# Single and paired substitutions in a minibinder for an EVE domain

The target is an EVE domain-containing protein from Alphaproteobacteria, and the binder is a 94-residue minibinder.

Target sequence: MTTRYWIGVASRDHVKAAESGGFCQFRHGRTAPIRRLSTGDGVVYYSPRERMGEGAYVRAFTAIGEIRSGTAYHAEQSACFDPWRRDVDYRSANDAPIAPLLGQLSFVRENPNWGLLMRQGFFEITQTDFDAIAKAMGKRPPSPAGGVE

Starting binder sequence: MEFIDLTEKQKEFFKKLAKKYGLEYVEVEPDMVAFVVIKKGKRYHVVFNPDFGAVSLADDKGNGLAVLPADGDDEKEVEKRLKIILKIIEILNK

The predicted pose of the binder on its target:
């Protein structure tokens, strides 16, 4: 069984809310991205801006973690919005600007349309790319004994 | 929704920039524009996406040839990066 790695795209304020709530959601709460996730998969968020519609540029990876055991669930976020979610064990990490990584990331180098890929808001990446992003975020490795409890 | 459409001011900047360098302007998505560059009969696409702070160069066969950081709100930086990309195209055609 192979661990998979994913990028999601959301404004930084939404990423921080998801991080605080211990969950992820992608592509405006659609089911399909969530159904592709398996326990232990790596997820990282990229944020173009601080807020939707008006925020200053961030242009950075802003949260990173692993999919927690459990199932996809439907959340009621507002009267007209019930996103699909999975829970995430988020790492302690710093924002990492994408600019220094552009030449290193294979999904950028191998795809001339990588900007359109990012615009889709959810896509799979290699472990090598995920690890490069994690290193740039200053993320300590998950504790091997963290799941003792 | 995570992406902000280009403002009319930003679109006018990119249109003026394309005109300054004699390039075709194309809107790829509401937040993403490209210039078409023809050199010695070969077609190149220079793609700007301000929300990722990058400019990419591709040929007409789908090969990605270069990617550079470019702050989409910094007009001087954008033009500076375009000049670098145009120089790359010149070199590829020597």
């Amino acid at each position: 069984m192979t661990t998979r790695y994913w990028i999601g795209v959301a404004s930084r304020d939404h990423v921080k809310a998801a991080e605080s709530g211990g969950f992820c959601q992608f592509r405006h709460g659609r089911t399909a991205p969530i159904r592709r996730l398996s326990t232990g998969d790596g997820v990282v968020y990229y944020s173009p801006r601080e807020r939707m519609g008006e925020g200053a540029y961030v242009r950075a990876f802003t949260a990173i973690g692993e999919i927690r055991s459990g199932t996809a669930y439907h959340a009621e976020q507002s009267a007209c919005f019930d996103p699909w979610r999975r829970d995430v064990d988020y790492r302690s990490a710093n924002d990492a600007p994408i600019a220094p990584l552009l030449g290193q990331l294979s999904f950028v180098r191998e795809n001339p349309n990588w900007g359109l890929l990012m615009r889709q808001g959810f896509f799979e990446i290699t472990q090598t790319d995920f690890d490069a992003i994690a290193k740039a975020m200053g993320k300590r490795p998950p504790s091997p004994a963290g799941g003792v409890e | 929704m995570e992406f902000i459409d280009l403002t009319e001011k930003q679109k006018e900047f990119f249109k003026k920039l394309a005109k300054k360098y004699g390039l075709e302007y194309v809107e790829v998505e509401p937040d993403m524009v490209a210039f078409v560059v023809i050199k010695k009969g070969k077609r190149y696409h220079v793609v700007f996406n301000p929300d990722f702070g990058a400019v990419s160069l591709a040929d007409d066969k789908g090969n990605g040839l270069a990617v550079l950081p470019a702050d989409g709100d910094d007009e001087k930086e954008v033009e500076k990066r375009l000049k670098i990309i145009l120089k790359i195209i010149e070199i590829l055609n020597k």

The structures and effects described here are all computed, not measured, and may not reflect real binding.

The target site combines two kinds of surface. Arg49, Arg59, Arg109 and Arg119 bring positive charge, which acidic side chains can pair with. Trp114, Leu116 and Met118 on one helix, with Leu102 on another and Pro48 and Pro112 in loops, offer nonpolar surface. Tyr46 and Tyr57 add aromatic rings that also carry a polar hydroxyl. Each variant below is compared with the parent, meaning the best design so far.

## M1I with G64I

Met1 begins the binder's N-terminal loop, and Gly64 lies in a loop further along. What happens when both become Ile, a branched nonpolar residue?

The pair is predicted to be damaging, and the parent stays as it is. Neither the parent nor the variant is placed on the target with confidence, so there are no reliable contacts to compare. The model gives no structural reason, and the two substitutions cannot be told apart.

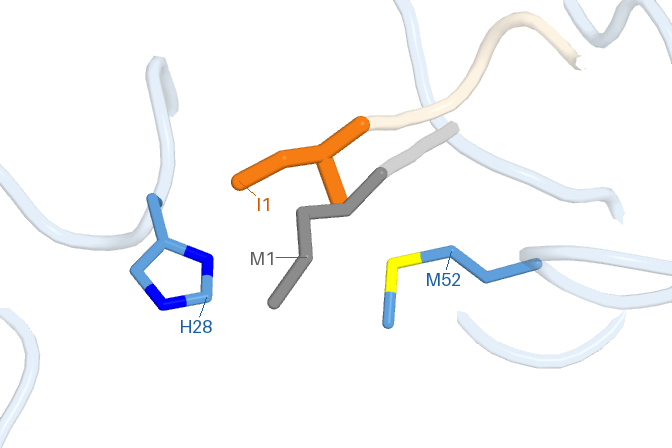
Close-up of M1I, with the old side chain in gray, the new one in orange, and target residues His28 and Met52 in blue. Dashes in these pictures mark polar contacts in a single prediction; some don't hold up in repeat predictions, and the text doesn't count them.

## G72A

Gly72 sits in a binder loop between two acidic residues, Asp71 and Asp73. Does giving it a single methyl group, as Ala, help or hurt?

The substitution is predicted to be advantageous, and G72A is carried forward into a new parent. The parent had no trustworthy placement on the target; in the variant, Ala72 can be seen grazing the target's Arg59. That light touch of a small side chain seems too little to explain the gain by itself.

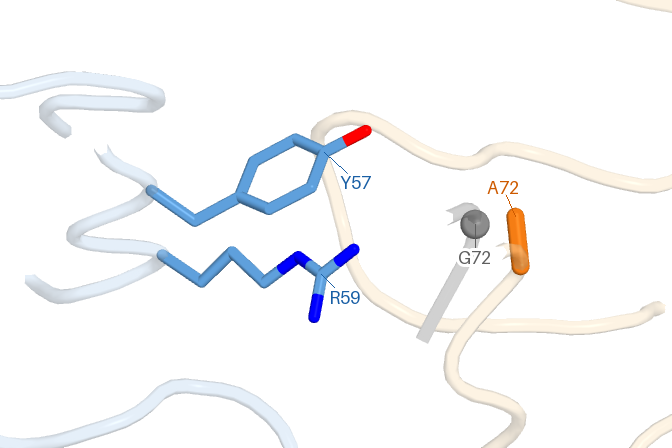
Close-up of G72A, with target residues Tyr57 and Arg59.

## D51S

Asp51 is in the loop just before the binder's fourth strand. What if this charged residue becomes Ser, which is small, polar and neutral?

The modelled interaction gets much stronger, and D51S joins the parent. This may surprise, because Asp51 forms a salt bridge with the target's Arg49 and Ser51 cannot. The rest of its role survives: the backbone at 51 still hydrogen-bonds to Tyr46, and the side chain still rests against Pro48. The N-terminal loop also shifts. Glu2 now meets Ser11 instead of Val9 and Pro48, Ile4 reaches Pro48, the backbone of Phe3 hydrogen-bonds to Arg49, and Met1 leaves His28. One possible reason is that a neutral side chain sits more comfortably against nonpolar Pro48 than a charged one does.

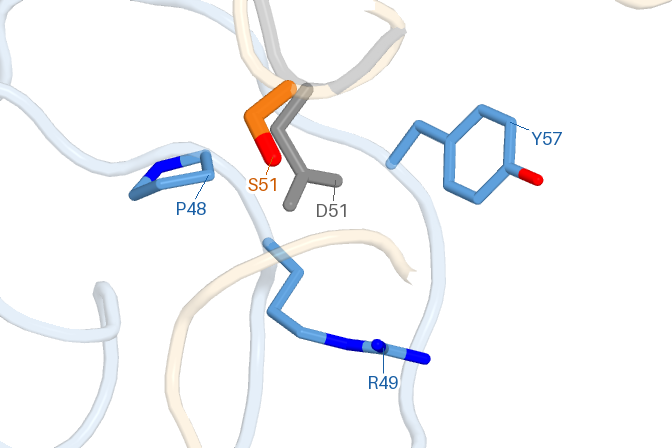
Close-up of D51S, with target residues Pro48, Arg49 and Tyr57.

## G53A

Gly53 opens the fourth strand, close to the target. Is there room here for one more methyl group?

The calculation disfavors Ala53, so Gly53 remains. In the parent, Gly53 lightly touches the target's Arg59 and Leu102. Ala53 keeps both touches and adds one to Ala99, while Ile4 of the binder loses its contact with Arg49. The likely inference is that space is tight, and even a small side chain costs more than its extra contact returns.

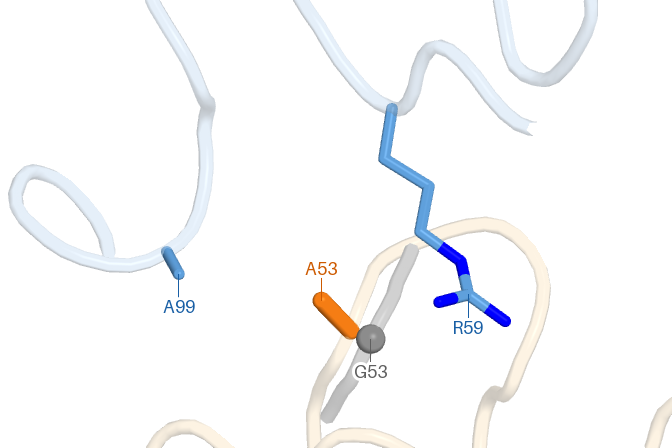
Close-up of G53A, with target residues Arg59 and Ala99.

## E29Q with G64S

Glu29 is on the binder's first strand, and Gly64 is in its loop. What follows if Glu29 loses its charge as Gln while Gly64 gains a small hydroxyl as Ser?

The pair is predicted to be tolerated: the variant comes out about level with the parent, which is kept. Glu29 lies against Leu116 and Arg119 and forms a salt bridge with Arg119. Gln29 holds the same neighbors but has only a hydrogen bond to Arg119. Ser64, for its part, makes a side-chain hydrogen bond to the backbone of Arg109 and settles against Pro112, where Gly64 only brushed both residues. The new contacts at 64 may offset the lost charge at 29, but the pair does not show this separately.

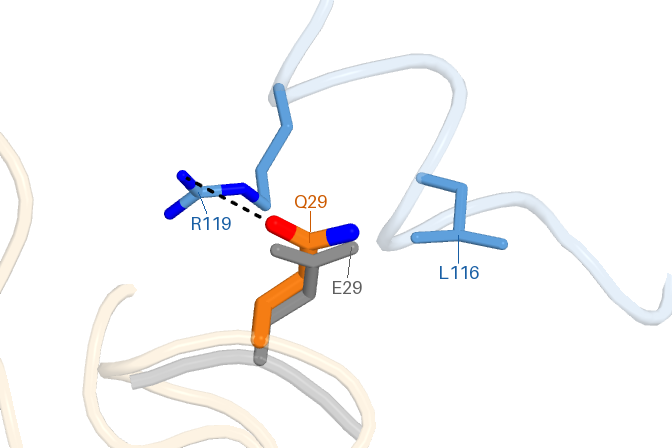
Close-up of E29Q, with target residues Leu116 and Arg119.

## F52Y

Phe52 sits in the loop beside Ser51. Can its ring take on a hydroxyl, as Tyr?

This one is predicted to be severely damaging, and Phe52 stays in the parent. Phe52 lies against the target's Tyr46, Trp114, Gly115 and Met118. Tyr52 keeps all of these except Gly115, and no hydrogen bond appears for its new hydroxyl. A plausible reading is that the added polar group takes up room in a largely nonpolar setting without gaining a partner.

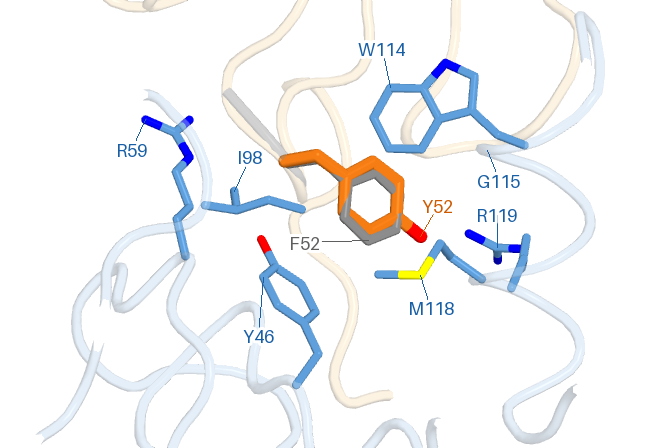
Close-up of F52Y, with target residues Tyr46, Arg59, Ile98, Trp114, Gly115, Met118 and Arg119.

## D71E

Asp71 is in the loop next to Ala72. Would Glu, with the same charge on a longer side chain, do the job as well?

The modelled interaction gets much weaker, and Asp71 is retained. The contacts alone would not suggest it. Asp71 forms a salt bridge with the target's Arg59; Glu71 keeps that bridge and also lies along the arginine. Elsewhere, Asp73 gains its own salt bridge with Arg59, and the backbone of Met1 hydrogen-bonds to Arg49. The extra length may fit poorly here, but the listed contacts do not show how.

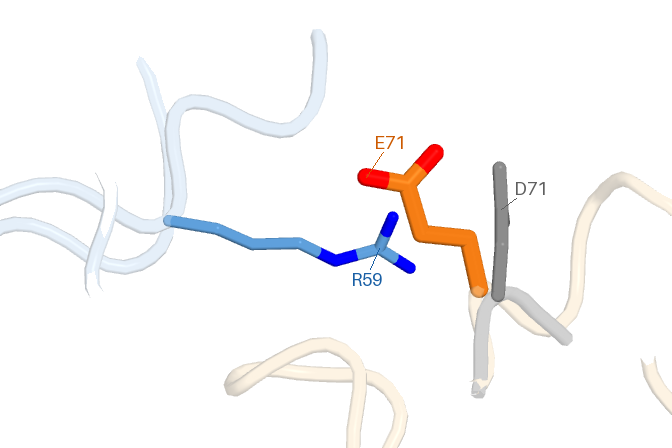
Close-up of D71E, with target residue Arg59.

## D71Y

What if the same position gives up its charge altogether and takes the large aromatic ring of Tyr?

Tyr71 is predicted to be harmful, though less so than Glu71, and the parent is unchanged. Tyr71 lies against Arg59 but cannot form the salt bridge that Asp71 makes, while Asp73 again picks up a charge pair with that arginine. Lost charge cannot be the whole story at this position, since Glu71 kept its charge and fared worse. Both replacements are larger than Asp, so size may matter too.

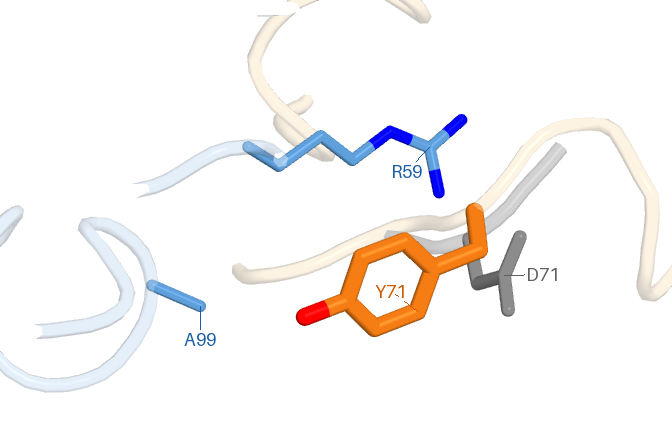
Close-up of D71Y, with target residues Arg59 and Ala99.

## G64E

Gly64 lies near a positively charged part of the target. Does a long acidic side chain bring any benefit there?

The calculation sees almost no change, and Gly64 is kept. Glu64 forms a salt bridge with Arg119, in place of the slight touches Gly64 makes to Arg109 and Pro112. The binder also sits differently on the target, so this is not a simple exchange of one contact for another. The new charge pair may be paid for by what the shift gives up.

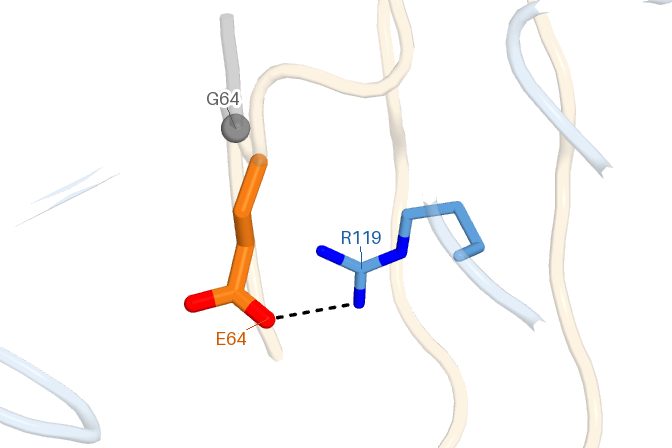
Close-up of G64E, with the old binder laid onto the new pose and target residue Arg119.

## V28I with P50K

Val28 is on the first strand, and Pro50 is in the loop before Ser51. What do a slightly larger nonpolar residue at 28 and a long, positively charged Lys at 50 do together?

The calculation favors the pair, and both substitutions enter the parent. Val28 has no steady contact with the target, while Ile28 just reaches Leu116. At 50, the backbone hydrogen bond to Arg59 is preserved, and the Lys side chain adds a hydrogen bond to Tyr57. That new polar contact is a reasonable candidate for the gain, but neither substitution is tested alone.

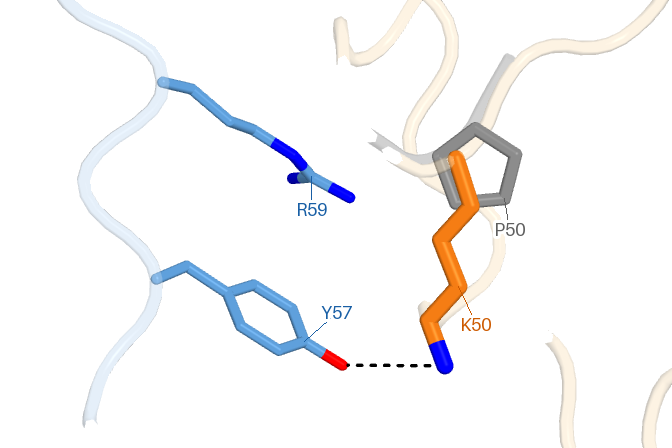
Close-up of P50K, with target residues Tyr57 and Arg59.

## A54V with G64I

Ala54 is on the fourth strand, facing the target. What happens when it grows to Val while Gly64 becomes Ile?

The variant is predicted to be strongly damaging, so neither substitution is kept. Locally, contact increases: Val54 adds Ala99 to the Leu102 and Trp114 that Ala54 already meets, and Ile64 lies against Val108 and Arg109. Asp5 also gains a salt bridge with Arg119, and Phe52 reaches Ile98. Yet Ser56 loses its hydrogen bond to Trp114, Val67 leaves Val108, and Pro69 leaves Ala99. The added bulk probably disturbs neighboring contacts, though which substitution is responsible stays open.

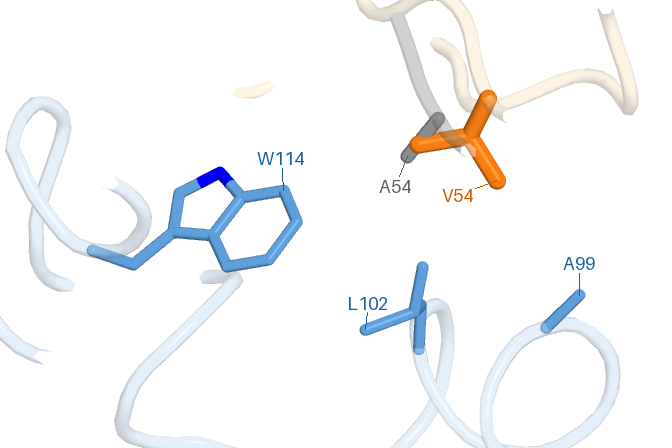
Close-up of A54V, with target residues Ala99, Leu102 and Trp114.

## M1F with D73N

What if the first residue becomes the aromatic Phe, and Asp73, in the loop after Ala72, becomes its neutral relative Asn?

The modelled interaction gets much weaker, and the parent stands. Phe1 keeps the backbone-to-backbone hydrogen bond with the target's Gly53 and adds contact with Met52. Asn73 keeps the hydrogen bond to Tyr57 but no longer lies against that ring. These modest differences do not explain so large a drop, and the two substitutions are not separated.

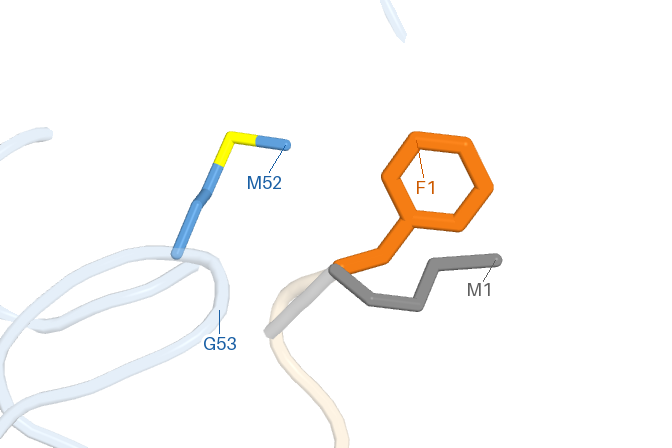
Close-up of M1F, with target residues Met52 and Gly53.

## M1S with F52G

Now the first residue becomes small, polar Ser, and Phe52 loses its side chain entirely as Gly. Can the interface do without that ring?

The pair is predicted to be helpful, and both substitutions are carried forward. Ser1 keeps the backbone-to-backbone hydrogen bond with Gly53. Phe52 had lain against Tyr46, Trp114 and Met118; Gly52 only skims Tyr46, Arg59, Ile98 and Trp114. Around it, Ile4 gains Arg59, Asp5 gains a salt bridge with Arg119, and Ser56 moves onto Pro112, while Ala54 and Ser56 both let go of Trp114. Removing the bulky ring may let these neighbors settle better, though the share due to Ser1 is unknown.

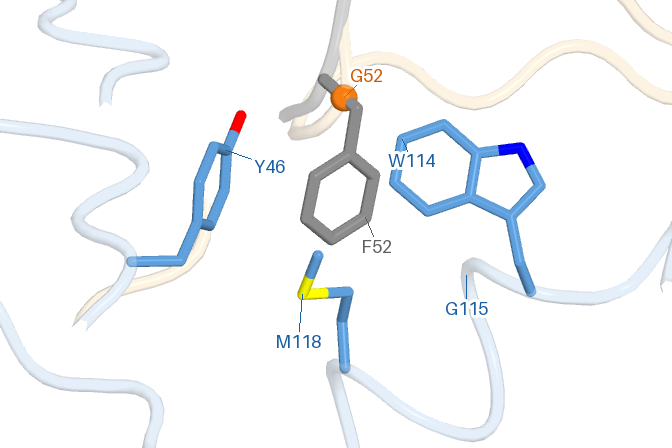
Close-up of F52G, with target residues Tyr46, Trp114, Gly115 and Met118.

## S1N with G52Y

In this new setting, does an aromatic ring at 52 find a better place, as Tyr, alongside Asn at position 1?

The pair is predicted to be harmful, and the parent keeps Ser1 and Gly52. Asn1 preserves the backbone hydrogen bond with Gly53. Tyr52 meets Tyr46, Trp114, Gly115 and Met118, and its side chain now hydrogen-bonds to the backbone of Gly115. Lys50 bonds to Tyr57, and Ala54 and Ser56 regain Trp114. Against that, Phe3 leaves Met118, Ile4 leaves Arg59, and Asp5 loses its salt bridge with Arg119. The ring's bulk may cost more in these neighbors than it earns.

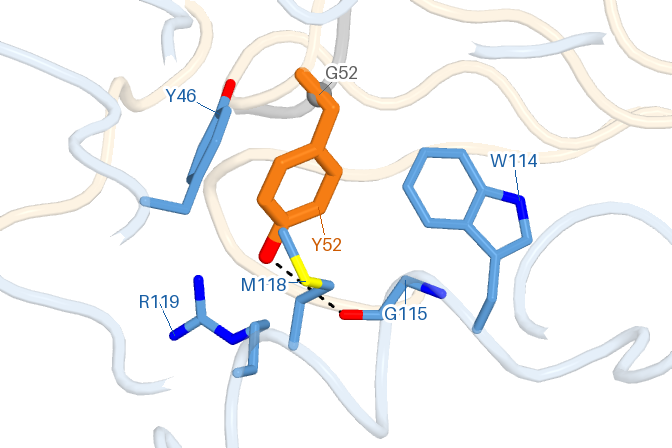
Close-up of G52Y, with target residues Tyr46, Trp114, Gly115, Met118 and Arg119.

## E2D with G52F

And if the ring at 52 returns without a hydroxyl, as Phe, while Glu2 in the N-terminal loop shortens to Asp?

The calculation disfavors this variant as well, and the parent is unchanged. Asp2 still touches Ala10, and its side chain forms hydrogen bonds with Ser11, including one to its backbone. Phe52 again covers Tyr46, Trp114 and Met118, and the contacts of Lys50, Ala54 and Ser56 with Tyr57 and Trp114 come back. Once more, Ile4 leaves Arg59 and Asp5 loses Arg119, and Ser56 leaves Pro112. The same trade-off around a bulky ring is a fair inference, with the part played by Asp2 unresolved.

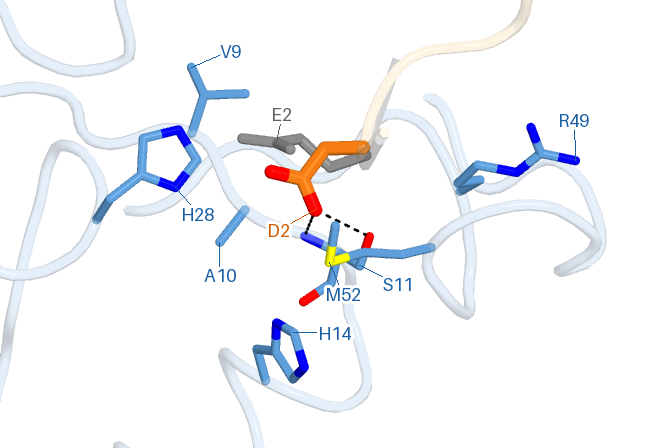
Close-up of E2D, with target residues Val9, Ala10, Ser11, His14, His28, Arg49 and Met52.

## The final design

The best design carries M1S, V28I, P50K, D51S, F52G and G72A. It is predicted to be far better than the start, with a confidently modelled interface.

Final binder sequence: SEFIDLTEKQKEFFKKLAKKYGLEYVEIEPDMVAFVVIKKGKRYHVVFNKSGGAVSLADDKGNGLAVLPADADDEKEVEKRLKIILKIIEILNK

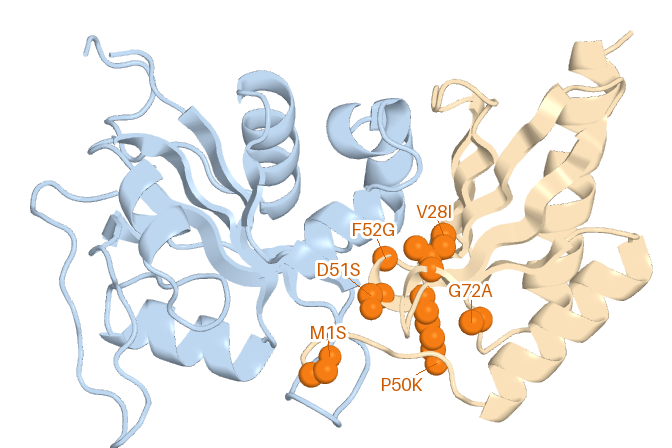
The whole final complex, target in pale blue and binder in pale orange, with the side chains that differ from the start (M1S, V28I, P50K, D51S, F52G and G72A) as orange spheres.

## What this target wants from a binder

The predictions favor acidic side chains where they meet the target's arginines. In the final model Asp5, Glu29 and Asp31 pair with Arg119, and Asp71 pairs with Arg59. Length seems to count as well as charge, since Glu and Tyr at 71 both do worse than Asp. Charge is not always an asset: at 51, beside Pro48, neutral Ser is strongly favored over Asp despite the lost salt bridge. Gln at 29 appears tolerable, though only when tested with Ser64.

Nonpolar contact comes from Phe3 and Ile4 around Pro48, from Met32 on Leu116, and from Ala54, Val67 and Pro69 on Leu102. The predictions favor small residues where the binder runs close to the target: Gly at 53, Ala at 72 and, with less certainty, Gly at 52 and Ala at 54. At 52, Tyr is clearly worse than Phe, and Gly does better than either ring, but only in pairs that also change another residue. At 64, Gly, Ser and Glu come out about even, with Ser tested only in a pair, while Ile appears only in pairs that fail.

The first residue serves mainly through its backbone bond to Gly53. Ser is present in the best design, and Ile, Phe and Asn each appear in weaker pairs, so none can be judged alone. The broad caution is that a bulkier side chain can add contacts of its own and still lower the predicted strength of the whole interface.